A glutamate lies at the centre of this site, among loops that also present an aspartate, a methionine and a phenylalanine. The target is a pentapeptide repeat-containing protein from Chrysotila carterae, possibly a single domain of it, and the binder is a 118-residue nanobody. All structures and binding effects here are computed, and none is measured.

Target sequence: MMKNADLSEANLEHARLVNADLTEANLAGVSCVLCKMDGSFMPKVNLAGASFFEASVNDAQMMEVNLRDVTFERTSVHNVEFAQAQLQGAKFLMSDVMGSSFKDAKFDSSTAFDELTKNLEQTSFLPQEYLPPPP

Starting nanobody: EVQLQESGGGLVQAGGSLRLSCAASGSISSFGQMGWYRQAPGKQREVVAVIFRYGNTEYVDSVKGRFTISRDNAKNTVYLQMNSLKPEDTAVYYCNVVVSSGDPKSEWGKGTLVTVSS

Modelled complex:
Amino acid sequence: MMKNADLSEANLEHARLVNADLTEANLAGVSCVLCKMDGSFMPKVNLAGASFFEASVNDAQMMEVNLRDVTFERTSVHNVEFAQAQLQGAKFLMSDVMGSSFKDAKFDSSTAFDELTKNLEQTSFLPQEYLPPPP
Amino acid sequence: EVQLQESGGGLVQAGGSLRLSCAASGSISSFGQMGWYRQAPGKQREVVAVIFRYGNTEYVDSVKGRFTISRDNAKNTVYLQMNSLKPEDTAVYYCNVVVSSGDPKSEWGKGTLVTVSS
């Protein structure tokens, strides 16, 4: 029951939004330390500048989400649909992206996946420049 | 523990059709996504189509409009209908599932060969 909610800049430490419907919510700049958003439905959500630390967003539906300058640090990002998401400036640090899809997502030169981020080769439609060399 | 078995591969003339099936040995309620990947000789494995837990589908651009992925949750089976096949579709096709859990697991079938002759 959080459609169209404005939680911008909120501290969501330990929040549990599992299977939440966040359609068109404004979560710009939120701090999501140790939070769980698994299975959440987030089309067109604004998460610009949000910070995820030791969080979980597995199975989230993030189609067309604004993730500009988001940070996922030590965060579980399994099976996430990033279709057409805005990932310009996004940082994936020490995170796990297994099963996530980046079909038609937007990237720029500031978007980064660090060397400790796992399972990039187990994603779909990630631009080849982000993939590790074949073994 | 999940085991995957592909079937439906074979030799077909360009322009023809094939339907691939992938049966999972256990409940798929724990799957976040299921998909088809392919690997042609000397190339890296590439995504062909994926279907997500909630029913959304995605396709590599080269097969869009020709291939259709679907799933039958009651039979724990995912399908790939391949129409208007081209020689460049020749590859070993693999079924893949990614389990939705705190410790993620990617499970792969053994593959089925599709050969499209000109």

Numbering runs sequentially along each chain and follows no antibody scheme. All mutations are in the nanobody, and each candidate is made from and compared with the running best, initially the starting design.

## Candidate 1: positions 56 and 98

Asparagine 56 to serine alters a CDR2 residue that hydrogen-bonds to target Glu81. Valine 98 to isoleucine enlarges a CDR3 residue resting on target Asn79, Met98 and Gly99. Predicted binding is essentially unchanged, and the starting design stays. Ser56 keeps the hydrogen bond and Ile98 keeps the same neighbours, which suggests that both positions tolerate conservative changes.

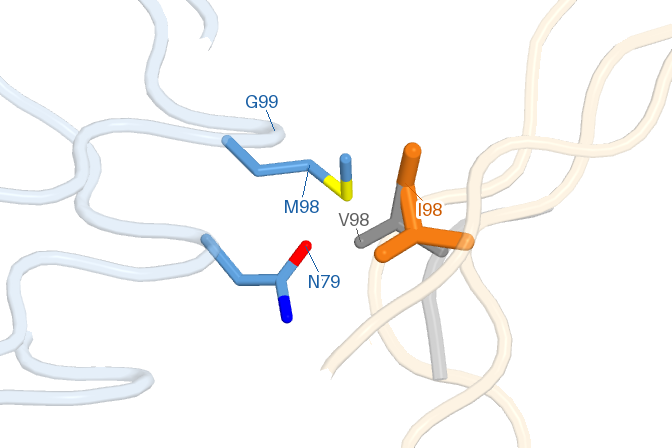
Valine 98 to isoleucine beside target Asn79, Met98 and Gly99, with the old side chain gray, the new one orange and target residues blue. Here and below, any dashes link polar atoms that lie close in one sampled model; the description keeps to bonds found in a majority of the models.

## Candidate 2: positions 100 and 101

In CDR3, serine 100 to isoleucine replaces a hydrogen-bond partner of target Asp59, and serine 101 to glycine removes a side chain with no steady contact. Predicted binding is much weaker. Ile100 only grazes Asp59, Gly101 finds no partner, and Val98 leaves target Asn79. A branched hydrocarbon beside a carboxylate is a plausible cause, although it is not tested alone.

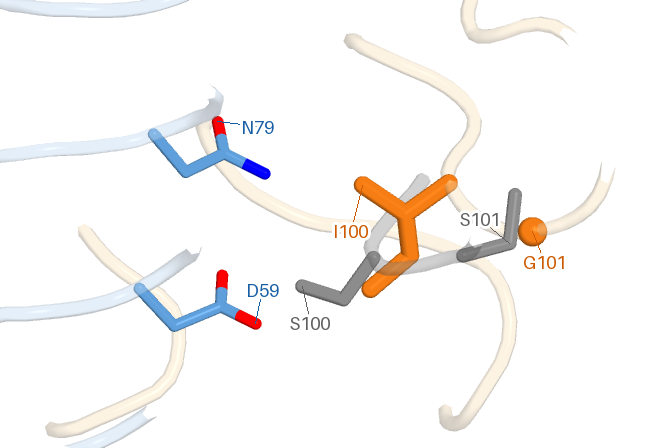
Serine 100 to isoleucine and serine 101 to glycine, with target Asp59 and Asn79.

## Candidate 3: positions 52 and 102

Phenylalanine 52 to tryptophan enlarges a CDR2 ring lying against target Glu81 and Ser101. Glycine 102 to arginine adds a charge where CDR3 brushes target His78. The candidate is about as likely to bind, by the model, and is not kept. Trp52 extends the packing to target Asn79 and Val80, while Arg102 has no stable contact. There seems to be room for a larger ring, without evident benefit.

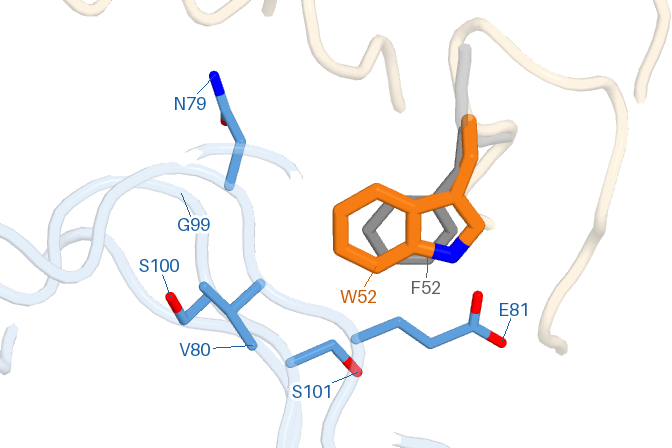
Phenylalanine 52 to tryptophan, with target Asn79, Val80, Glu81 and Ser101.

## Candidate 4: positions 52 and 101

Phenylalanine 52 to tyrosine adds a hydroxyl to the ring on target Glu81 and Ser101. Serine 101 to tyrosine adds bulk at a CDR3 position lacking a steady partner. The pair is predicted to impair binding severely. The model cannot place the nanobody reliably, so no contacts are available to explain the loss.

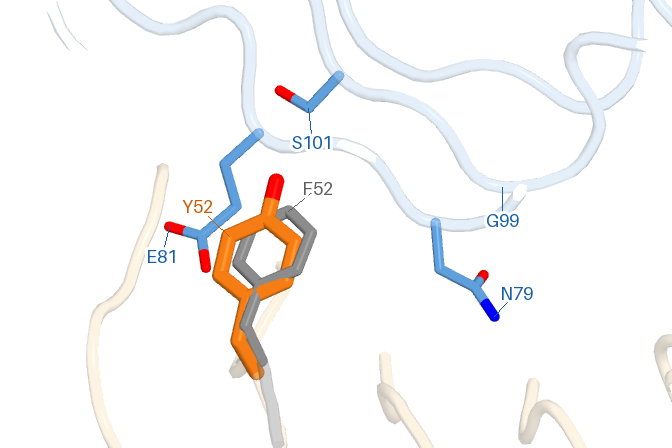
Phenylalanine 52 to tyrosine, overlaid on the earlier design's pose, with target Asn79, Glu81, Gly99 and Ser101.

## Candidate 5: positions 52 and 106

Phenylalanine 52 to tyrosine recurs, now with serine 106 to asparagine. Ser106, in CDR3, touches target Met98 and hydrogen-bonds to target Gln122. This is a far poorer predicted binder, again without a dependable pose. Tyr52 is common to both losses, hinting that its hydroxyl fits badly, though either accompanying mutation could contribute.

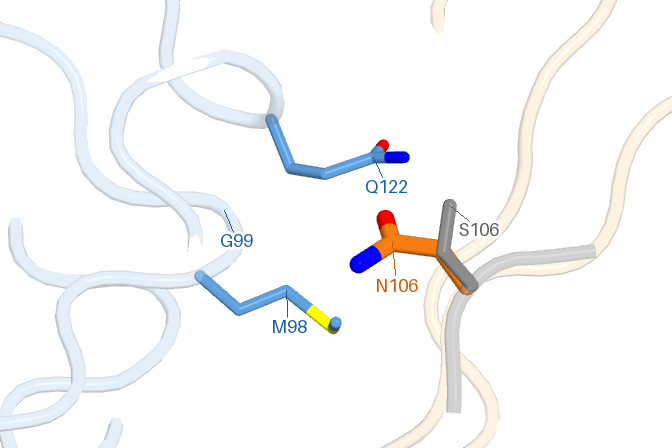
Serine 106 to asparagine, overlaid on the earlier design's pose, with target Met98, Gly99 and Gln122.

## Candidate 6: positions 32 and 58

Glycine 32 to leucine adds a side chain where CDR1 skirts target Asp59 and Asn79. Glutamate 58 to tyrosine replaces a CDR2 acid that hydrogen-bonds to target Ser101, rests on target Lys103 and sits near the like charge of target Glu81. The candidate is much less likely to bind, by the model. Its placement is uncertain, so crowding at either position remains conjecture.

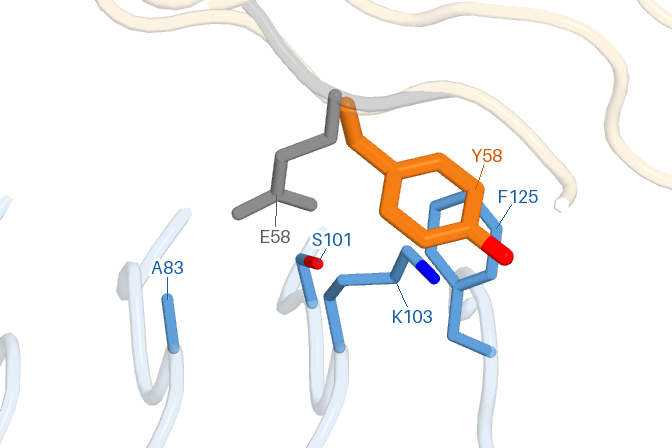
Glutamate 58 to tyrosine, overlaid on the earlier design's pose, with target Ala83, Ser101, Lys103 and Phe125.

## Candidate 7: positions 54 and 106

Tyrosine 54 to leucine removes a CDR2 ring from target Gln61, and serine 106 to threonine adds a methyl group beside target Met98 and Gln122. Predicted binding is far weaker, and no reliable complex emerges. Position 54 may need a flat ring, or position 106 may lack room for branching.

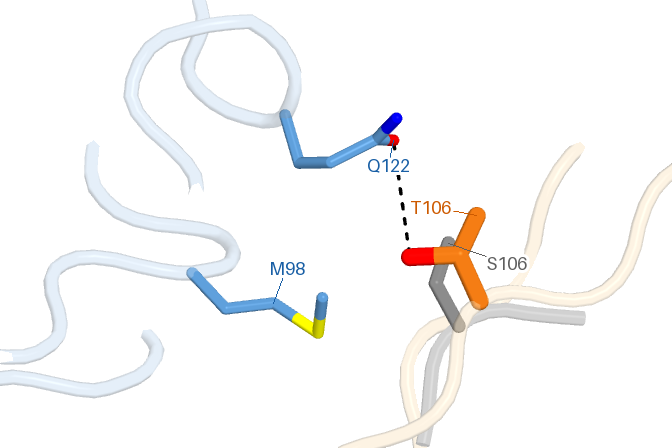
Serine 106 to threonine, with target Met98 and Gln122.

## Candidate 8: positions 54 and 99

Tyrosine 54 to tryptophan broadens the ring on target Gln61. Valine 99 to serine changes a CDR3 residue in marginal contact with target Asn79. Together they are predicted to improve binding, and the candidate becomes the running best. Trp54 covers target Gly39 and Gln61 and hydrogen-bonds to the backbone of target Asp59, while the Ser99 backbone bonds to Asn79. An indole offers both surface and a donor, which may suit this polar patch, but either mutation could supply the gain.

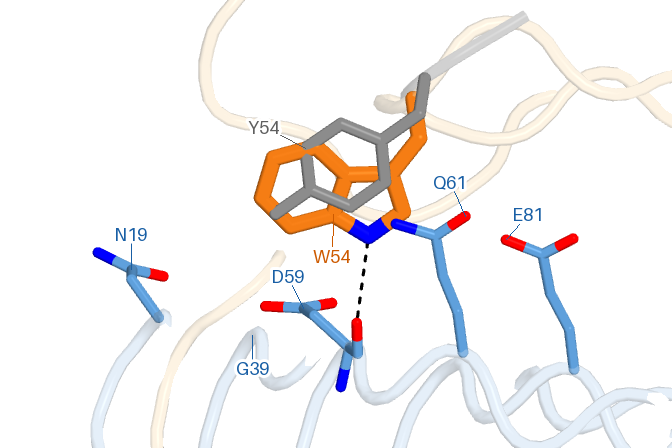
Tyrosine 54 to tryptophan, with target Gly39, Asp59, Gln61 and Glu81.

## Candidate 9: positions 56 and 102

Asparagine 56 to threonine changes the partner of target Glu81, and glycine 102 to leucine adds bulk near target Asn58, Ser76 and His78. Predicted binding holds roughly level, so the running best stands. Thr56 preserves the hydrogen bond, Leu102 hardly reaches His78, and Trp54 switches its hydrogen bond to Glu81. As with serine, a small neutral donor appears sufficient at position 56.

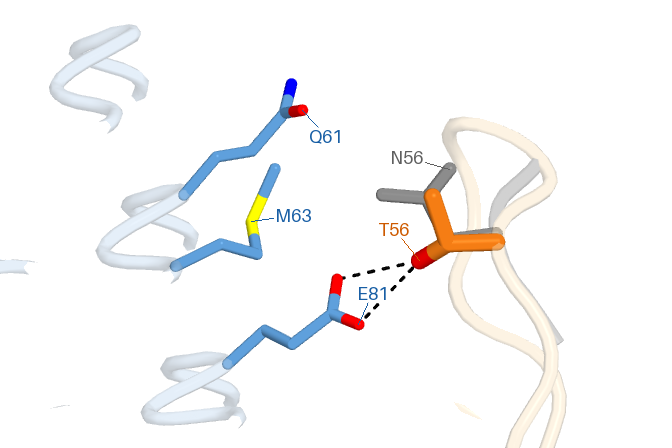
Asparagine 56 to threonine, with target Gln61, Met63 and Glu81.

## Candidate 10: positions 32 and 54

Glycine 32 to serine places a hydroxyl near target Asp59 and Asn79. Tryptophan 54 to alanine strips the ring from target Gly39, Asp59 and Gln61. The result is a much poorer predicted binder. Ser32 hydrogen-bonds to Asp59 and Asn79, but Ala54 scarcely meets Gln61 and the nanobody's Ser100 releases Asp59. Loss of the ring is the likelier cause, consistent with the leucine result.

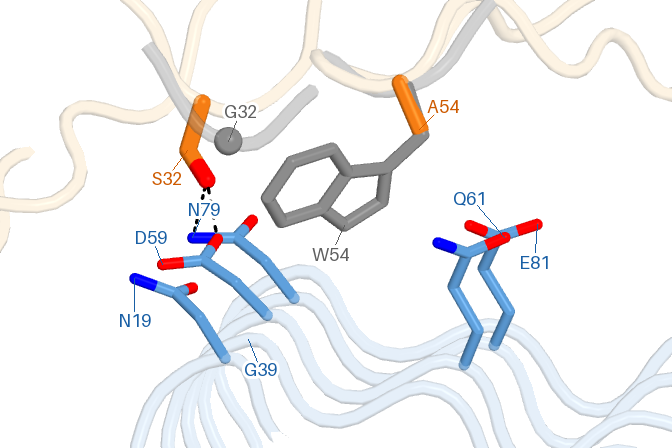
Tryptophan 54 to alanine and glycine 32 to serine, with target Gly39, Asp59, Gln61 and Asn79.

## Candidate 11: positions 58 and 105

Glutamate 58 to glutamine neutralises the acid that bonds to target Ser101 near target Glu81. Lysine 105 to phenylalanine changes a CDR3 residue at the fringe of target Met98. Predicted binding is weaker. Gln58 keeps the Ser101 bond and rests on target Lys103 and Phe125, while Phe105 remains peripheral. Elsewhere, Tyr37 loses its bond to target Ser124, and the nanobody's Ser100 its bond to target Asp59. Nearby Lys103 may make the negative charge more useful than it looks.

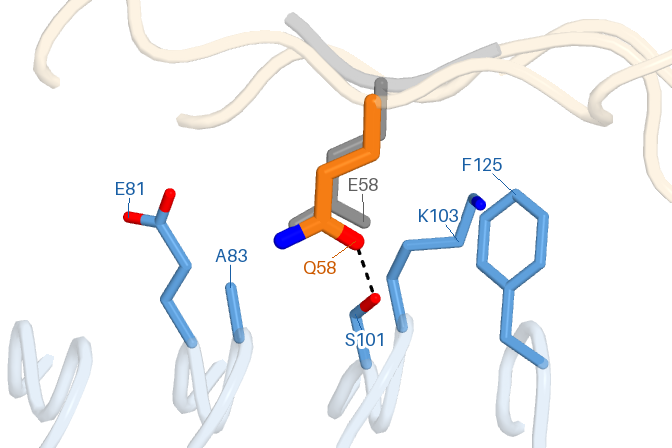
Glutamate 58 to glutamine, with target Glu81, Ser101, Lys103 and Phe125.

## Candidate 12: positions 52 and 104

Phenylalanine 52 to leucine takes the ring off target Glu81 and Ser101. Proline 104 to glycine loosens CDR3 where it meets target His78 and Met98. The mutations are predicted to impair binding heavily, leaving the pose unresolved. Lost aromatic packing and added loop flexibility are both possible causes.

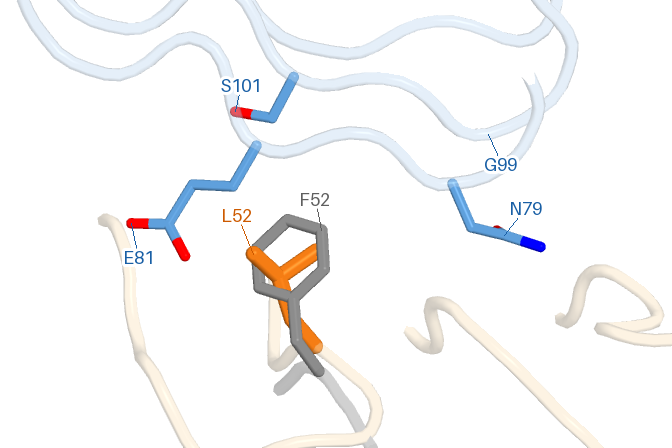
Phenylalanine 52 to leucine, with target Asn79, Glu81, Gly99 and Ser101.

## Candidate 13: positions 53 and 59

In CDR2, arginine 53 to glutamate reverses a charge that forms a salt bridge with target Asp59. Tyrosine 59 to alanine trims a residue lightly touching target Lys103 and Phe125. By the model, this candidate is far less likely to bind. Glu53 has no lasting contact, while Ala59 stays at the margin. Repulsion from Asp59 is a reasonable inference, though the tyrosine may also support the nanobody's fold.

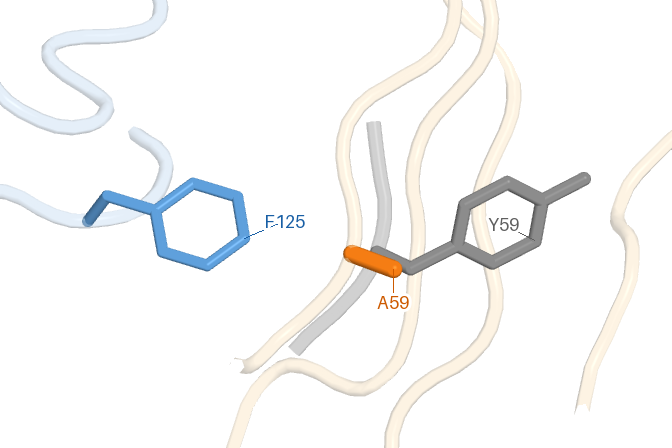
Tyrosine 59 to alanine, with target Phe125.

## Candidate 14: positions 32 and 56

Glycine 32 to serine, near target Asp59 and Asn79, now accompanies asparagine 56 to lysine, which replaces a neutral partner of target Glu81. Predicted binding is much weaker. Ser32 bonds to Asp59 and Lys56 forms a salt bridge with Glu81, yet the nanobody's Ser100 loses Asp59 and Trp54 leaves target Gly39. The contacts offer no clear explanation, although lysine may be too long for a position that accepts serine and threonine.

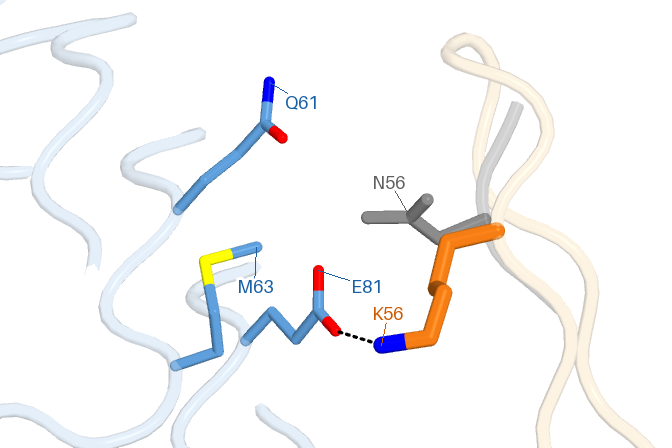
Asparagine 56 to lysine, with target Gln61, Met63 and Glu81.

## Candidate 15: positions 32 and 102

Glycine 32 to asparagine introduces an amide beside target Asp59 and Asn79. Glycine 102 to methionine adds a long side chain near target Asn58, Ser76 and His78. The candidate is a far poorer predicted binder. Asn32 bonds to Asp59 and the Asn79 backbone, Met102 stays peripheral, and Val98 loses contact with Asn79. Because position 102 appears to tolerate arginine and leucine, crowding by Asn32 is the stronger suspect.

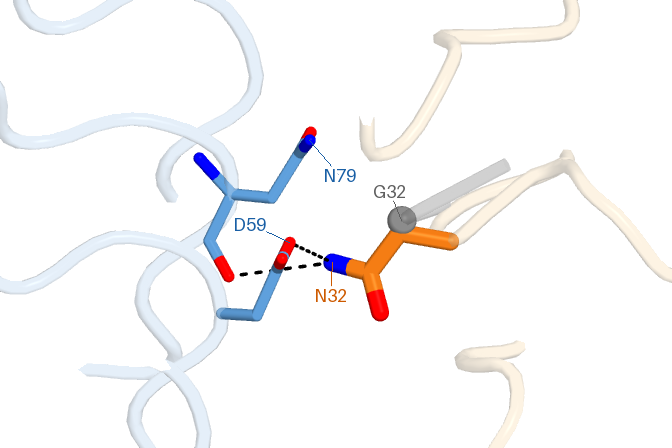
Glycine 32 to asparagine, with target Asp59 and Asn79.

## Candidate 16: positions 101 and 104

Serine 101 to glycine changes a residue whose backbone now bonds to target His78. Proline 104 to alanine removes a ring lying on target His78 and Met98. Predicted binding is stronger, and this becomes the running best. The Gly101 backbone bonds to target Asp59 as well as His78, while the nanobody's Ser100 gives up Asp59 and Ala104 retains only His78. A freer CDR3 may present its backbone better. Gly101 also appears in candidate 2, so that loss more probably reflects Ile100 or the different background.

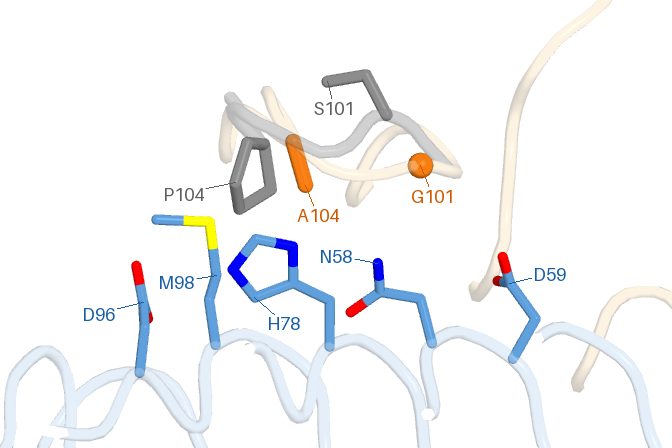
Proline 104 to alanine and serine 101 to glycine, with target Asn58, Asp59, His78 and Met98.

## Candidate 17: positions 32 and 58

Glycine 32 to glutamate puts an acid near target Asp59 and Asn79. Glutamate 58 to methionine removes the acid contacting target Ser101 and Lys103. The pair is predicted to impair binding greatly, and the model settles on no trustworthy pose. Repulsion from Asp59 and loss of a polar partner for Ser101 could each contribute.

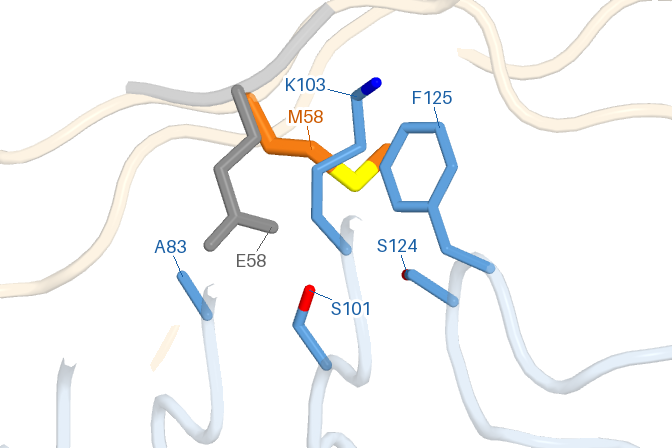
Glutamate 58 to methionine, overlaid on the earlier design's pose, with target Ser101, Lys103, Ser124 and Phe125.

## Candidate 18: positions 32 and 33

Glycine 32 to serine, beside target Asp59 and Asn79, is paired with glutamine 33 to lysine, at a CDR1 residue resting on target Gly99. This candidate is more likely to bind, by the model, and is kept. Ser32 bonds to Asp59 and lies against Asn79, while Lys33 bonds to the Gly99 backbone and target Ser124. Trp54 now bonds to target Glu81, and Arg53 loses its salt bridge. Lysine's reach and amino group plausibly suit these oxygen acceptors. Since Ser32 also appears in weaker candidates, the gain may depend on Lys33 or the altered CDR3.

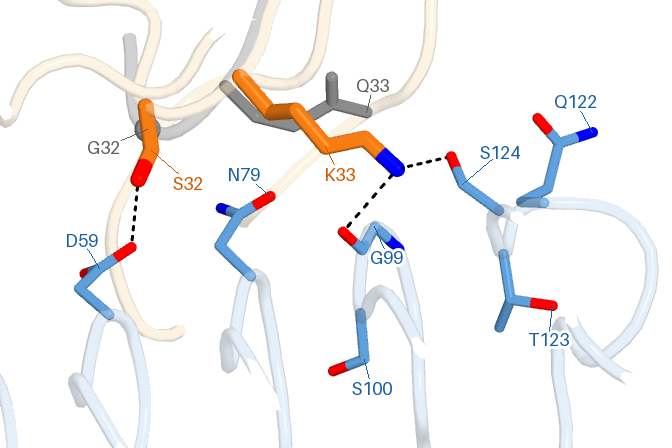
Glutamine 33 to lysine and glycine 32 to serine, with target Asp59, Asn79, Gly99 and Ser124.

## The overall best and the target's preferences

Candidate 18 is the overall best, a far better predicted binder than the starting design, with a confidently modelled interface. It carries Ser32, Lys33, Trp54, Ser99, Gly101 and Ala104.

Final nanobody: EVQLQESGGGLVQAGGSLRLSCAASGSISSFSKMGWYRQAPGKQREVVAVIFRWGNTEYVDSVKGRFTISRDNAKNTVYLQMNSLKPEDTAVYYCNVVSSGGDAKSEWGKGTLVTVSS

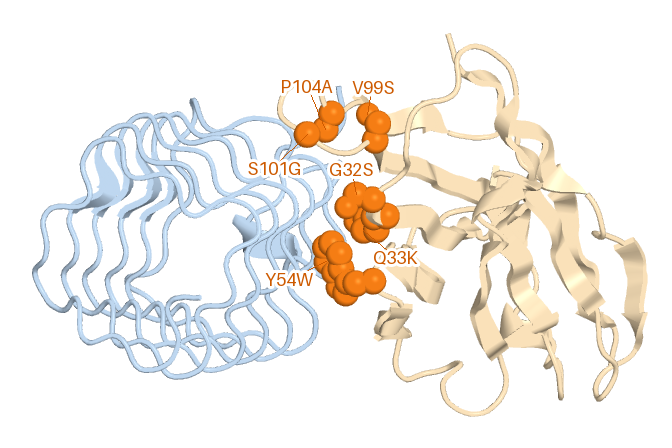
The final complex, with the target pale blue, the nanobody pale orange and side chains that differ from the start as orange spheres.

The predictions favor aromatic CDR2 side chains around target Glu81: phenylalanine or tryptophan at position 52, and tryptophan at 54. They favor a small neutral donor at 56 and glutamate at 58, beside target Ser101 and Lys103. In CDR1, serine at 32 with lysine at 33 serves target Asp59, Gly99 and Ser124.

In CDR3, they favor valine or isoleucine at 98 against target Met98, small residues at 99, 101 and 104 along target Asp59, His78 and Asn79, and serine at 106 for target Gln122. The unvaried framework completes the interface, with Tyr37, Gln44, Val47, Asp61 and Trp108 meeting target Ser124, Gln128, Phe125, Lys103 and Gln122, respectively.

Because mutations come in pairs, individual assignments remain inferences. With that limit, the predictions favor avoiding acids near target Asp59, anything larger than serine at 32, tyrosine or leucine at 52, loss of the ring at 54, lysine at 56 and isoleucine at 100. An added hydrogen bond or salt bridge does not by itself ensure stronger predicted binding.